# Interface variants of a nanobody against a bacterial PIN domain protein

The target is a bacterial PIN domain-containing protein. Its binding site is largely helical and combines a hydrophobic patch with several acidic side chains.

Target sequence: MENACPPIVLDTKVLIAGACRHAGSLAYRVLMAVLDGQIQLMLTEGIVAEYADVLGRLPVRKLTGLTAKQNADLILDLISLSHQTQLHFSWRPNLLDEANNKFIEAAIAATAIIVTYNVRDFSHLDLVKHGWDVMTPLEFTTLYDVEN

Starting nanobody sequence: QVQLQESGGGLVQPGGSLRLSCAASGFTFSDYRMSWVRQAPGEGREWVSYIQKGGVFDYYADSVKGRFTIARDNVKNTLYLLMDSLKSDDTAVYYCARLSADAKRRRDLSSMDVWGQGTQVTVSS

The two are predicted to dock like this:
């Protein structure tokens, strides 16, 4: 497969931005490619739980315009398309922002790229460099050929 | 008995519009992604569009983007294709197809496990 995209981990804010479905949104383009099966999404139970919680909050539902049923369908679709990763490490990040630990752990376990708006939150962390990276949706779609 | 039955085809002038329907029976419609595929005379099958289970995310071949709209009604177990600005190149038999539950390549015809009989669309002046 030519120009295959690497596996990714989506920060929850990128998922929310994509679910808003604004024309021209790069987060939307990435989410569409995941749902199309073009990009392999990596998930853990902790990431799924966060997605379900945050997408279900009323202010977020107003932002995305999705019903509770549509959120559930979206999460089930993401699960069906993703590779569920068991966390098997003896090393854990020492992060002040514990919300980001689950994304880093998944990215290390899967040698995946974290797609986030908050690249700085990941760049000053004491991380193991094993072929993973952190990018914004713009950086990711600039480097990889994401079909619409 | 799992079945898909298309309707709504016909003869239309260039620039015209048609709405295709596909009635599904024998399975839980809302559990499956659904697609439209067309076959022009003397040609192979060409993927046209598909829609996710919840009806919120949809995908189109470049040749039909902006002119065709896929939709589904999970209460009536019906898939639709709204075709606007029709061209002679749109002349084809249009098939409704169900994507298999484990499909990973959703535009690939091999991922479609149930097919309808097709409905003819003819665009001519």
């Amino acid at each position: 497969m030519e120009n295959a995209c690497p596996p990714i981990v989506l920060d929850t804010k990128v998922l929310i931005a994509g679910a808003c479905r604004h024309a021209g949104s790069l987060a939307y383009r990435v989410l569409m490619a995941v749902l199309d099966g073009q990009i392999q999404l990596m998930l853990t139970e902790g990431i799924v739980a966060e997605y379900a919680d945050v997408l279900g909050r009323l202010p977020v539902r107003k932002l995305t315009g999705l019903t509770a049923k549509q959120n559930a369908d979206l999460i089930l679709d993401l699960i069906s398309l993703s590779h569920q990763t068991q966390l098997h490490f003896s090393w854990r990040p020492n992060l002040l922002d514990e919300a980001n630990n689950k994304f880093i752990e998944a990215a290390i376990a899967a040698t995946a790229i974290i797609v986030t708006y908050n690249v700085r939150d990941f760049s000053h962390l004491d991380l193991v460099k094993h072929g993973w990276d952190v990018m914004t949706p713009l950086e990711f779609t600039t480097l990889y050929d994401v079909e619409n | 008995q799992v079945q898909l039955q298309e309707s709504g085809g016909g003869l239309v002038q260039p620039g015209g519009s048609l709405r295709l329907s596909c009635a599904a029976s024998g399975f839980t419609f809302s559990d499956y992604r659904m697609s439209w595929v067309r076959q022009a005379p003397g040609e192979g099958r060409e993927w046209v569009s598909y829609i996710q289970k919840g009806g919120v995310f949809d995908y189109y071949a470049d040749s039909v983007k902006g002119r065709f709209t896929i939709a589904r009604d999970n209460v009536k177990n019906t898939l639709y294709l709204l075709m606007d600005s029709l061209k002679s190149d749109d002349t084809a038999v249009y098939y409704c197809a169900r994507l298999s539950a484990d499909a990973k390549r959703r535009r690939d015809l091999s991922s479609m496990d149930v097919w309808g009989q097709g409905t003819q669309v003819t665009v001519s002046s």

All structures and outcomes here are computed rather than measured, so every effect on binding is a prediction. Numbering is sequential along each chain and follows no antibody scheme.

In the starting model, the binder's CDR2 covers target Tyr28, Leu31, Met32, Leu35 and Leu74, with CDR3 alongside. Target Asp36 and Asp77 flank this patch. Each mutant is made from and compared with the template, the best design up to that point, which is replaced only when a mutant improves on it.

## CDR3 and the tip of CDR2

In predicted binding, Arg105→Leu is neither a gain nor a loss relative to the template. This CDR3 arginine rests against target Met1, whereas leucine finds no lasting partner. The contact with the target's N-terminus therefore seems to contribute little.

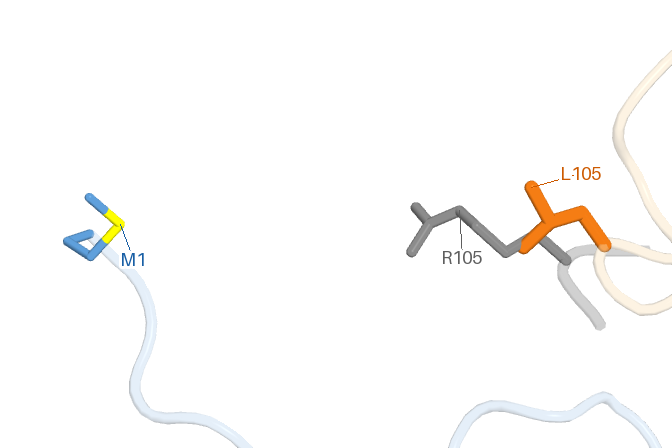
Arg105→Leu near target Met1, with the old side chain in gray, the new one in orange and the target in blue. Each close-up shows one of several predicted models, with close polar atoms joined by dashes; only those that persist from model to model count as bonds in the text.

With Val56→Tyr, binding is expected to be severely compromised. The CDR2 valine nestles against target Arg21, Leu66 and Gln70, and the mutant cannot be placed reliably on the target. A phenol ring may be too large for the space that valine fills.

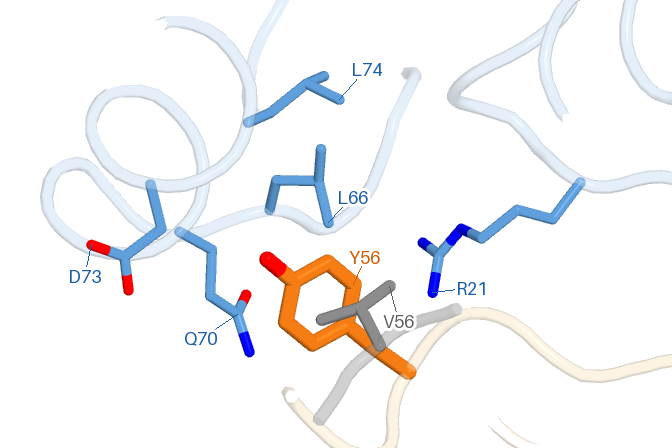
Val56→Tyr among target Arg21, Leu66, Gln70, Asp73 and Leu74.

Comparing Arg105→Ile/Arg106→Tyr with the template gives the template a large predicted advantage. The two CDR3 arginines touch target Met1 and Leu81, respectively, and no dependable complex emerges once both are replaced. Because position 105 tolerates leucine, suspicion falls on Tyr106, although neither change is isolated.

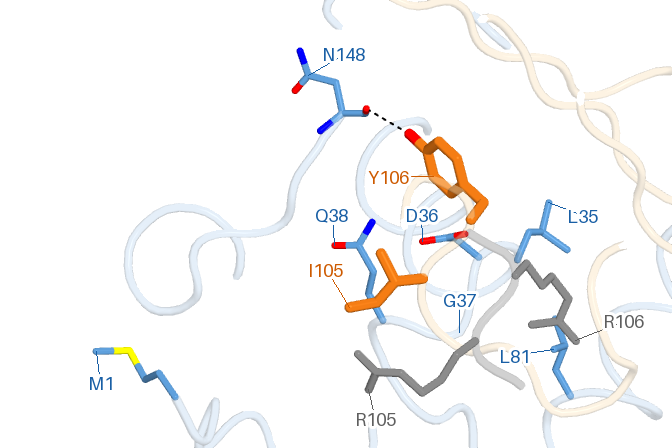
Arg105→Ile/Arg106→Tyr with target residues including Met1, Asp36 and Leu81.

Arg106→Val is a long step backward in modeled binding. Arginine lies against target Leu81, while the valine mutant has no well-defined binding mode. A short, β-branched residue may suit this loop poorly, or the lost charge may matter in this template.

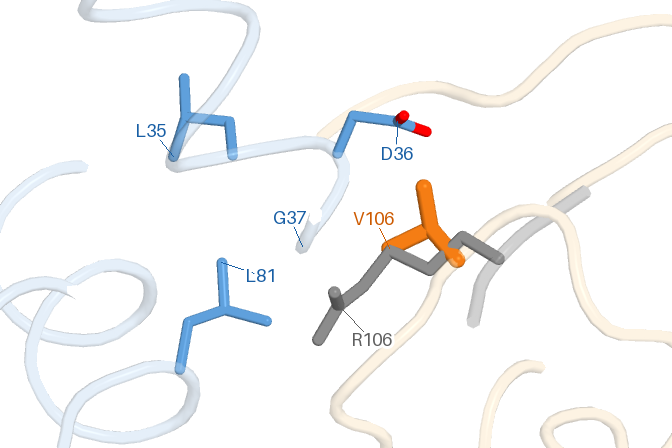
Arg106→Val beside target Leu35, Asp36, Gly37 and Leu81.

Arg107→Lys is predicted to impair binding greatly. The CDR3 arginine forms a salt bridge with target Asp36 and a hydrogen bond to the backbone of target Asn148; the mutant's placement is uncertain. Since lysine keeps the charge, the reach and multiple hydrogen-bond donors of the guanidinium group probably matter.

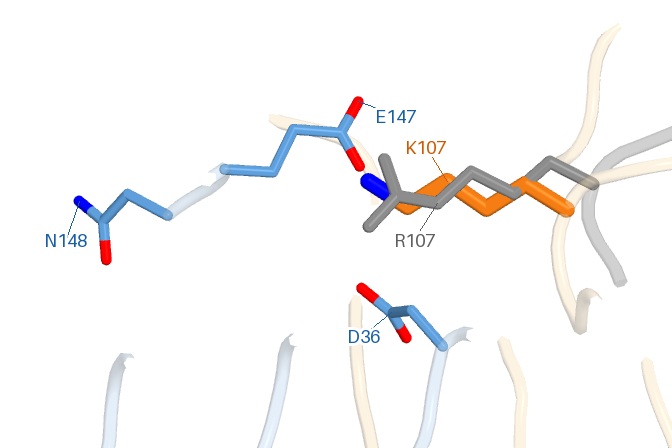
Arg107→Lys facing target Asp36, Glu147 and Asn148.

Between Val56→Thr/Phe57→Pro and the template, the computed advantage lies heavily with the template. Binder Phe57 covers the hydrophobic patch and, like Val56, touches target Arg21. The mutant yields no trustworthy complex. Loss of the ring, proline's backbone constraint and threonine's polarity could each contribute.

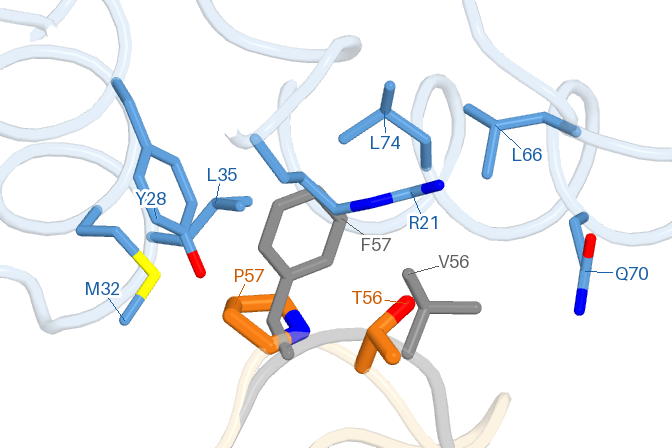
Val56→Thr/Phe57→Pro laid onto the template's pose, with target residues including Arg21, Tyr28, Met32 and Leu74.

In predicted binding, Gly54→Tyr is a step backward. This CDR2 glycine only grazes target Asp73, and the tyrosine's contacts cannot be assigned with confidence. The loop may need glycine's small size or backbone freedom.

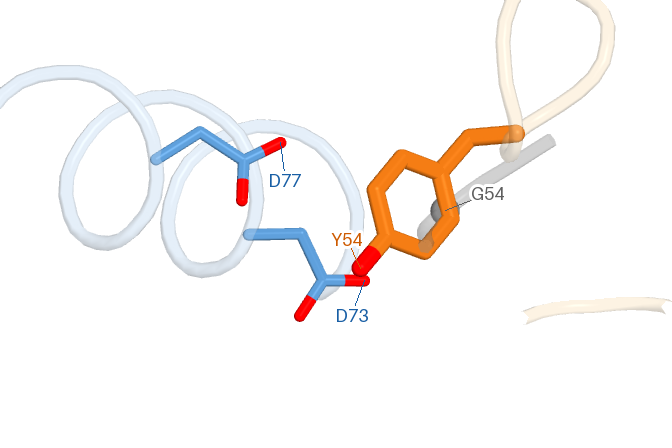
Gly54→Tyr near target Asp73 and Asp77.

With Arg107→Phe, binding is expected to suffer badly. Phenylalanine can reproduce neither the salt bridge to target Asp36 nor a side-chain hydrogen bond to target Asn148, and the modeling settles on no clear arrangement. Bulk alone appears to be no substitute for these polar interactions.

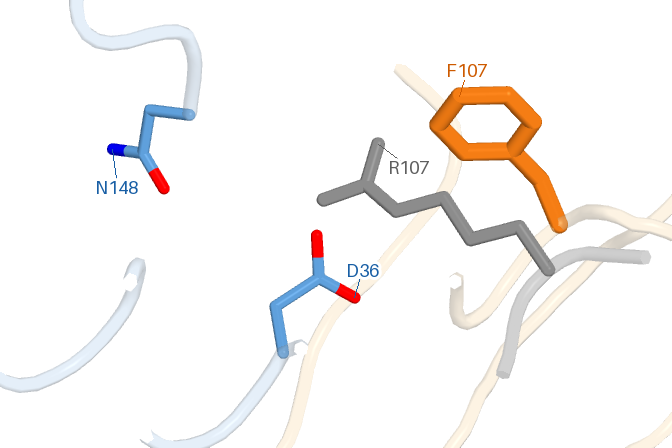
Arg107→Phe beside target Asp36 and Asn148.

Set against Arg107→Asp, the template holds a wide advantage in modeled binding. The change puts a short acidic side chain where arginine pairs with target Asp36, not far from target Glu147. Repulsion plausibly compounds the lost salt bridge, though there is no reliable structure to confirm it.

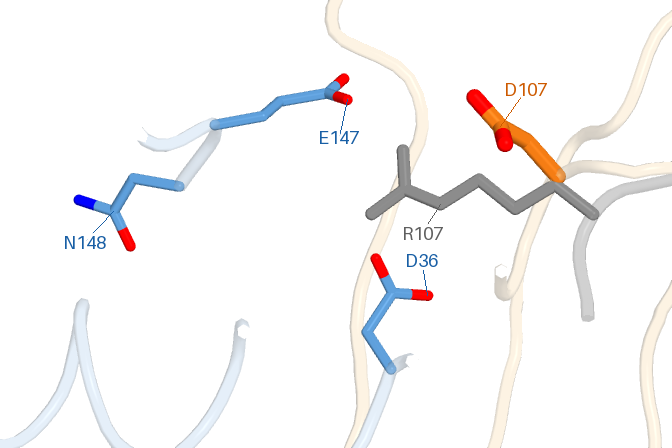
Arg107→Asp facing target Asp36, Glu147 and Asn148.

Arg106→Trp is a major loss in predicted binding. A rigid indole replaces the flexible, charged chain next to target Leu81, and the binder's position becomes ill defined. Together with the valine result, this suggests that added hydrophobicity, small or large, does not by itself help here.

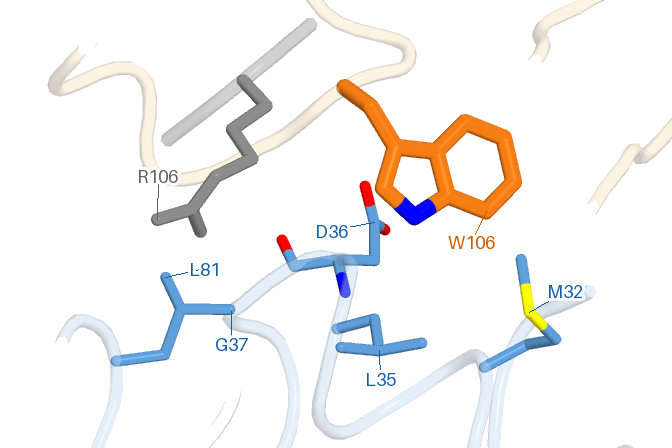
Arg106→Trp among target Met32, Leu35, Asp36, Gly37 and Leu81.

## Around target Asp77

With Lys53→Arg, binding is expected to improve, and this mutant becomes the template. Both residues form a salt bridge from CDR2 to target Asp77, so the contacts alone do not explain the gain. The planar guanidinium may meet the carboxylate with better geometry.

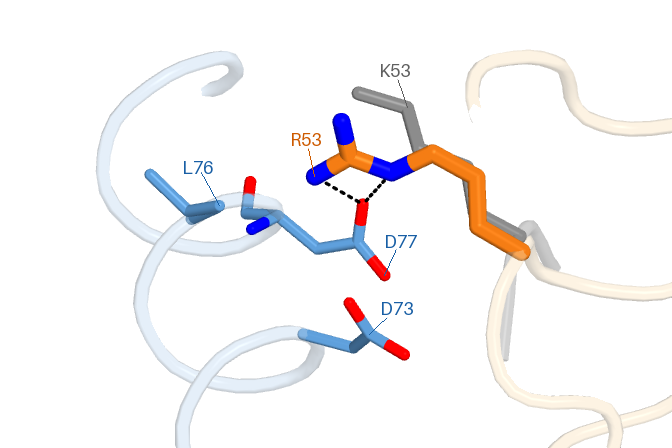
Lys53→Arg beside target Asp73, Leu76 and Asp77.

Comparing Arg33→Thr with the new template gives the mutant the predicted advantage, and the change is carried forward with Arg53. The CDR1 arginine makes a salt bridge with target Asp77 and a hydrogen bond to Ser80, whereas threonine has no persistent contact. However, binder Arg106 now pairs with target Asp77, and binder Arg53 leans on target Asp73. Removing one arginine may relieve crowding among positive charges around the same carboxylate.

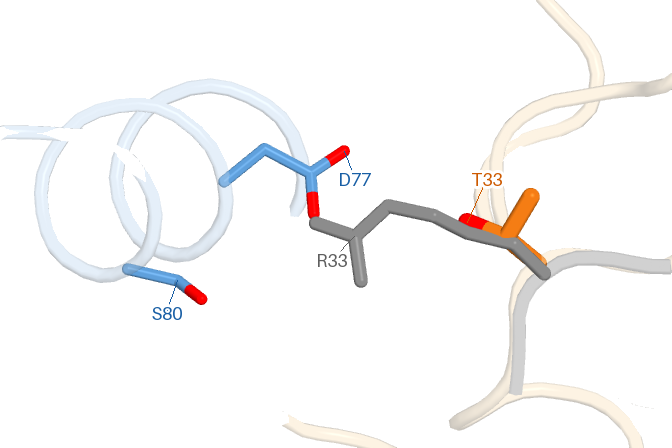
Arg33→Thr near target Asp77 and Ser80.

## The hydrophobic patch and its acidic flanks

In computed binding, Phe57→Leu/Arg106→His is a large step backward. Leucine retains target Arg21 and Leu35 but gives up Tyr28, Leu31, Met32 and Leu74. Histidine merely brushes target Leu35 and Asp36, losing arginine's salt bridge to Asp77, hydrogen bond to the Leu35 backbone and contact with Leu81. Binder Tyr59 also leaves target Leu35. Poorer coverage of the patch is a likely cause, but the two changes are not separated.

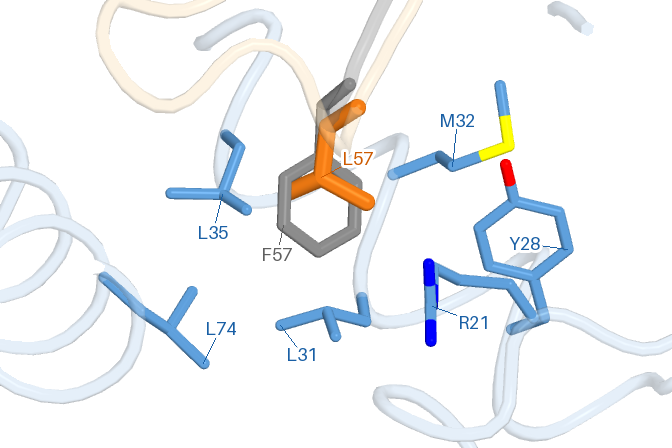
Phe57→Leu among target Arg21, Tyr28, Leu31, Met32, Leu35 and Leu74.

Arg106→Pro is predicted to leave binding essentially untouched, so the template keeps arginine. Proline exchanges the interactions with target Leu35, Asp77 and Leu81 for packing against Asp36. Meanwhile, binder Tyr50 settles against target Asp36, and binder Arg53 against target Leu76 and Asp77, which may compensate. Arg106 is thus replaceable in this template, although proline's effect on loop shape could make it a special case.

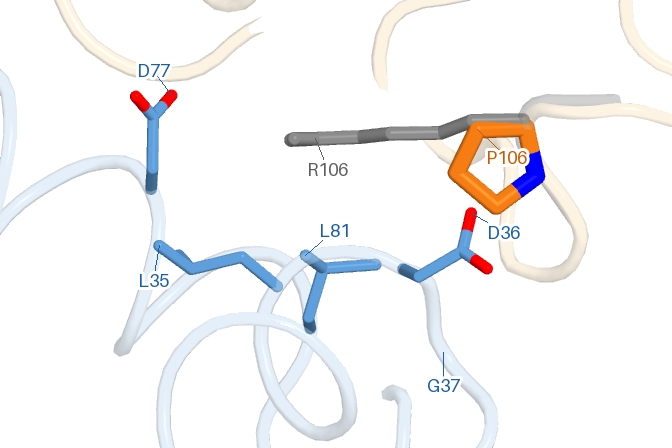
Arg106→Pro beside target Leu35, Asp36, Gly37, Asp77 and Leu81.

Between Arg53→Tyr and the template, predicted binding strongly favors the template. Tyrosine lies against target Asp73 and Asp77 and hydrogen-bonds to their backbone, but the salt bridge is gone. Binder Phe57 also loses target Tyr28, and binder Tyr59 trades contacts with target Leu35 and the Met32 backbone for Asn148. Neutral contacts apparently cannot replace a positive charge at this acidic helix.

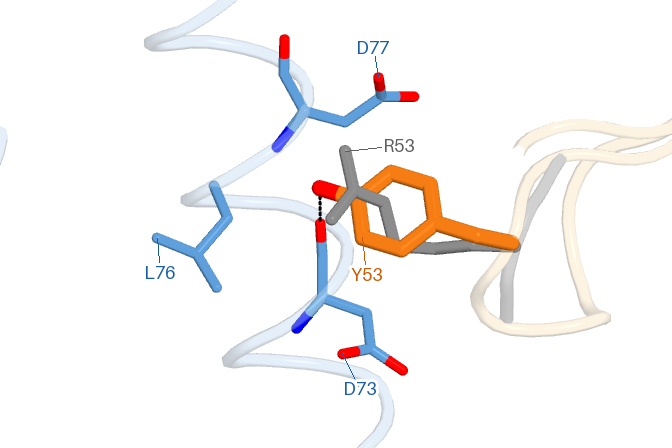
Arg53→Tyr facing target Asp73, Leu76 and Asp77.

Val56→Tyr/Lys104→Pro is a substantial setback in modeled binding. Tyr56 keeps target Leu66 and Gln70 but swaps Arg21 for Leu74. In CDR3, proline loses lysine's hydrogen bond to the backbone of target Ser80 and only skims the surface. Binder Tyr59 shifts its contacts from target Leu35 and Asp36 to Asn148. Val56→Tyr alone is very unfavorable in the starting design and may account for the loss, leaving proline's share unknown.

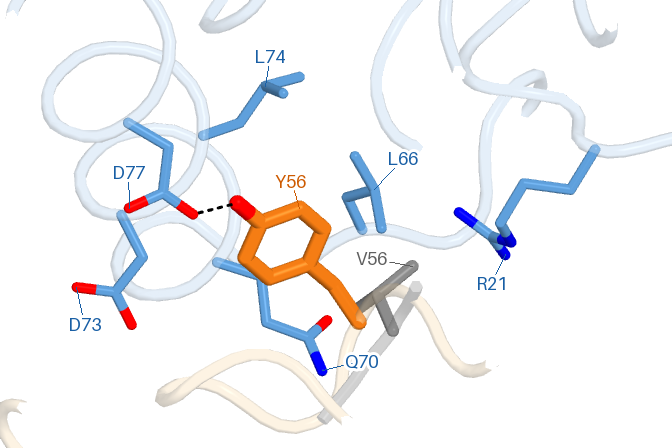
Val56→Tyr with target residues including Arg21, Leu66, Gln70 and Leu74.

With Gln52→Leu/Tyr59→His, binding is expected to improve, and both CDR2 changes enter the template. Leucine replaces glutamine's hydrogen bond to target Asp77 with packing against Leu35 and Asp77. Histidine stays against target Met32, gives up tyrosine's hydrogen bond to that backbone and its contacts with Leu35 and Asp36, and engages Asn148 through packing and a backbone hydrogen bond. Binder Tyr50 and Arg53 gain packing, while binder Lys104 releases target Ser80. A closer fit of CDR2 may explain the gain, but neither change can be credited alone.

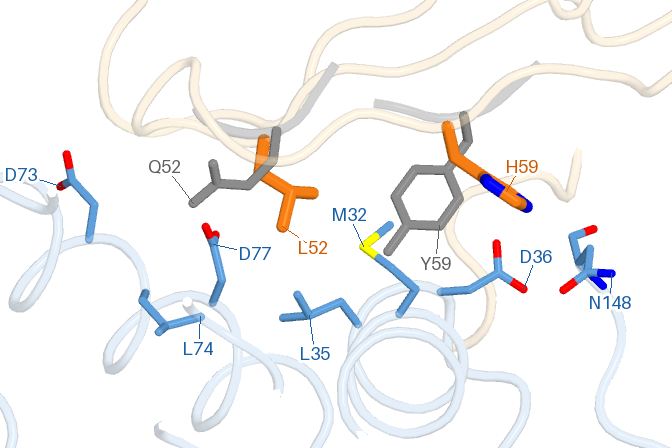
Gln52→Leu/Tyr59→His with target residues including Met32, Leu35, Asp77 and Asn148.

## The interface as a whole

The best design carries Arg33→Thr/Gln52→Leu/Lys53→Arg/Tyr59→His. It is predicted to bind far better than the starting nanobody, and its interface is modeled with confidence.

Final sequence: QVQLQESGGGLVQPGGSLRLSCAASGFTFSDYTMSWVRQAPGEGREWVSYILRGGVFDHYADSVKGRFTIARDNVKNTLYLLMDSLKSDDTAVYYCARLSADAKRRRDLSSMDVWGQGTQVTVSS

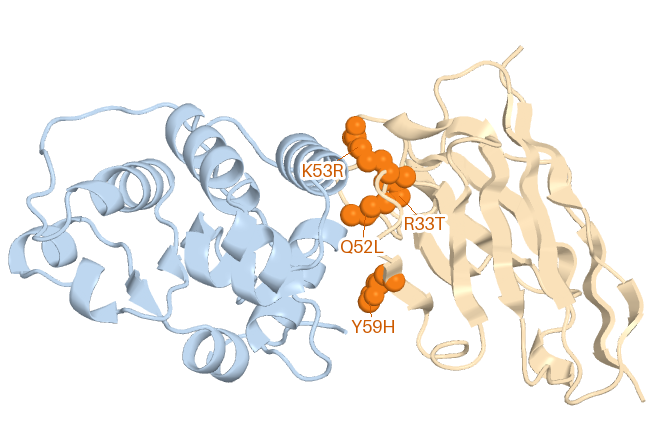
The final complex, with the target in pale blue, the binder in pale orange and the side chains that differ from the start as orange spheres.

The predictions favor a hydrophobic CDR2 center flanked by well-placed arginines. Aromatic Phe57 spans the target's hydrophobic patch, with compact Val56 beside it and glycine at 54. Binder Arg53 pairs with target Asp77 and binder Arg107 with target Asp36 and Glu147, and arginine is preferred over lysine at both positions. Leu52 and His59 are favored as a pair, and threonine over an additional arginine at 33.

Binder position 105 accepts leucine in the starting design, although its arginine reaches target Asp36 and Glu147 in the final model. Position 106 accepts arginine or, with Thr33 and Arg53 present, proline. The predictions argue against tyrosine at 53, 54 or 56, valine or tryptophan at 106, and aromatic or acidic residues at 107. Removing the Phe57 ring also appears costly, though that evidence comes only from double mutants.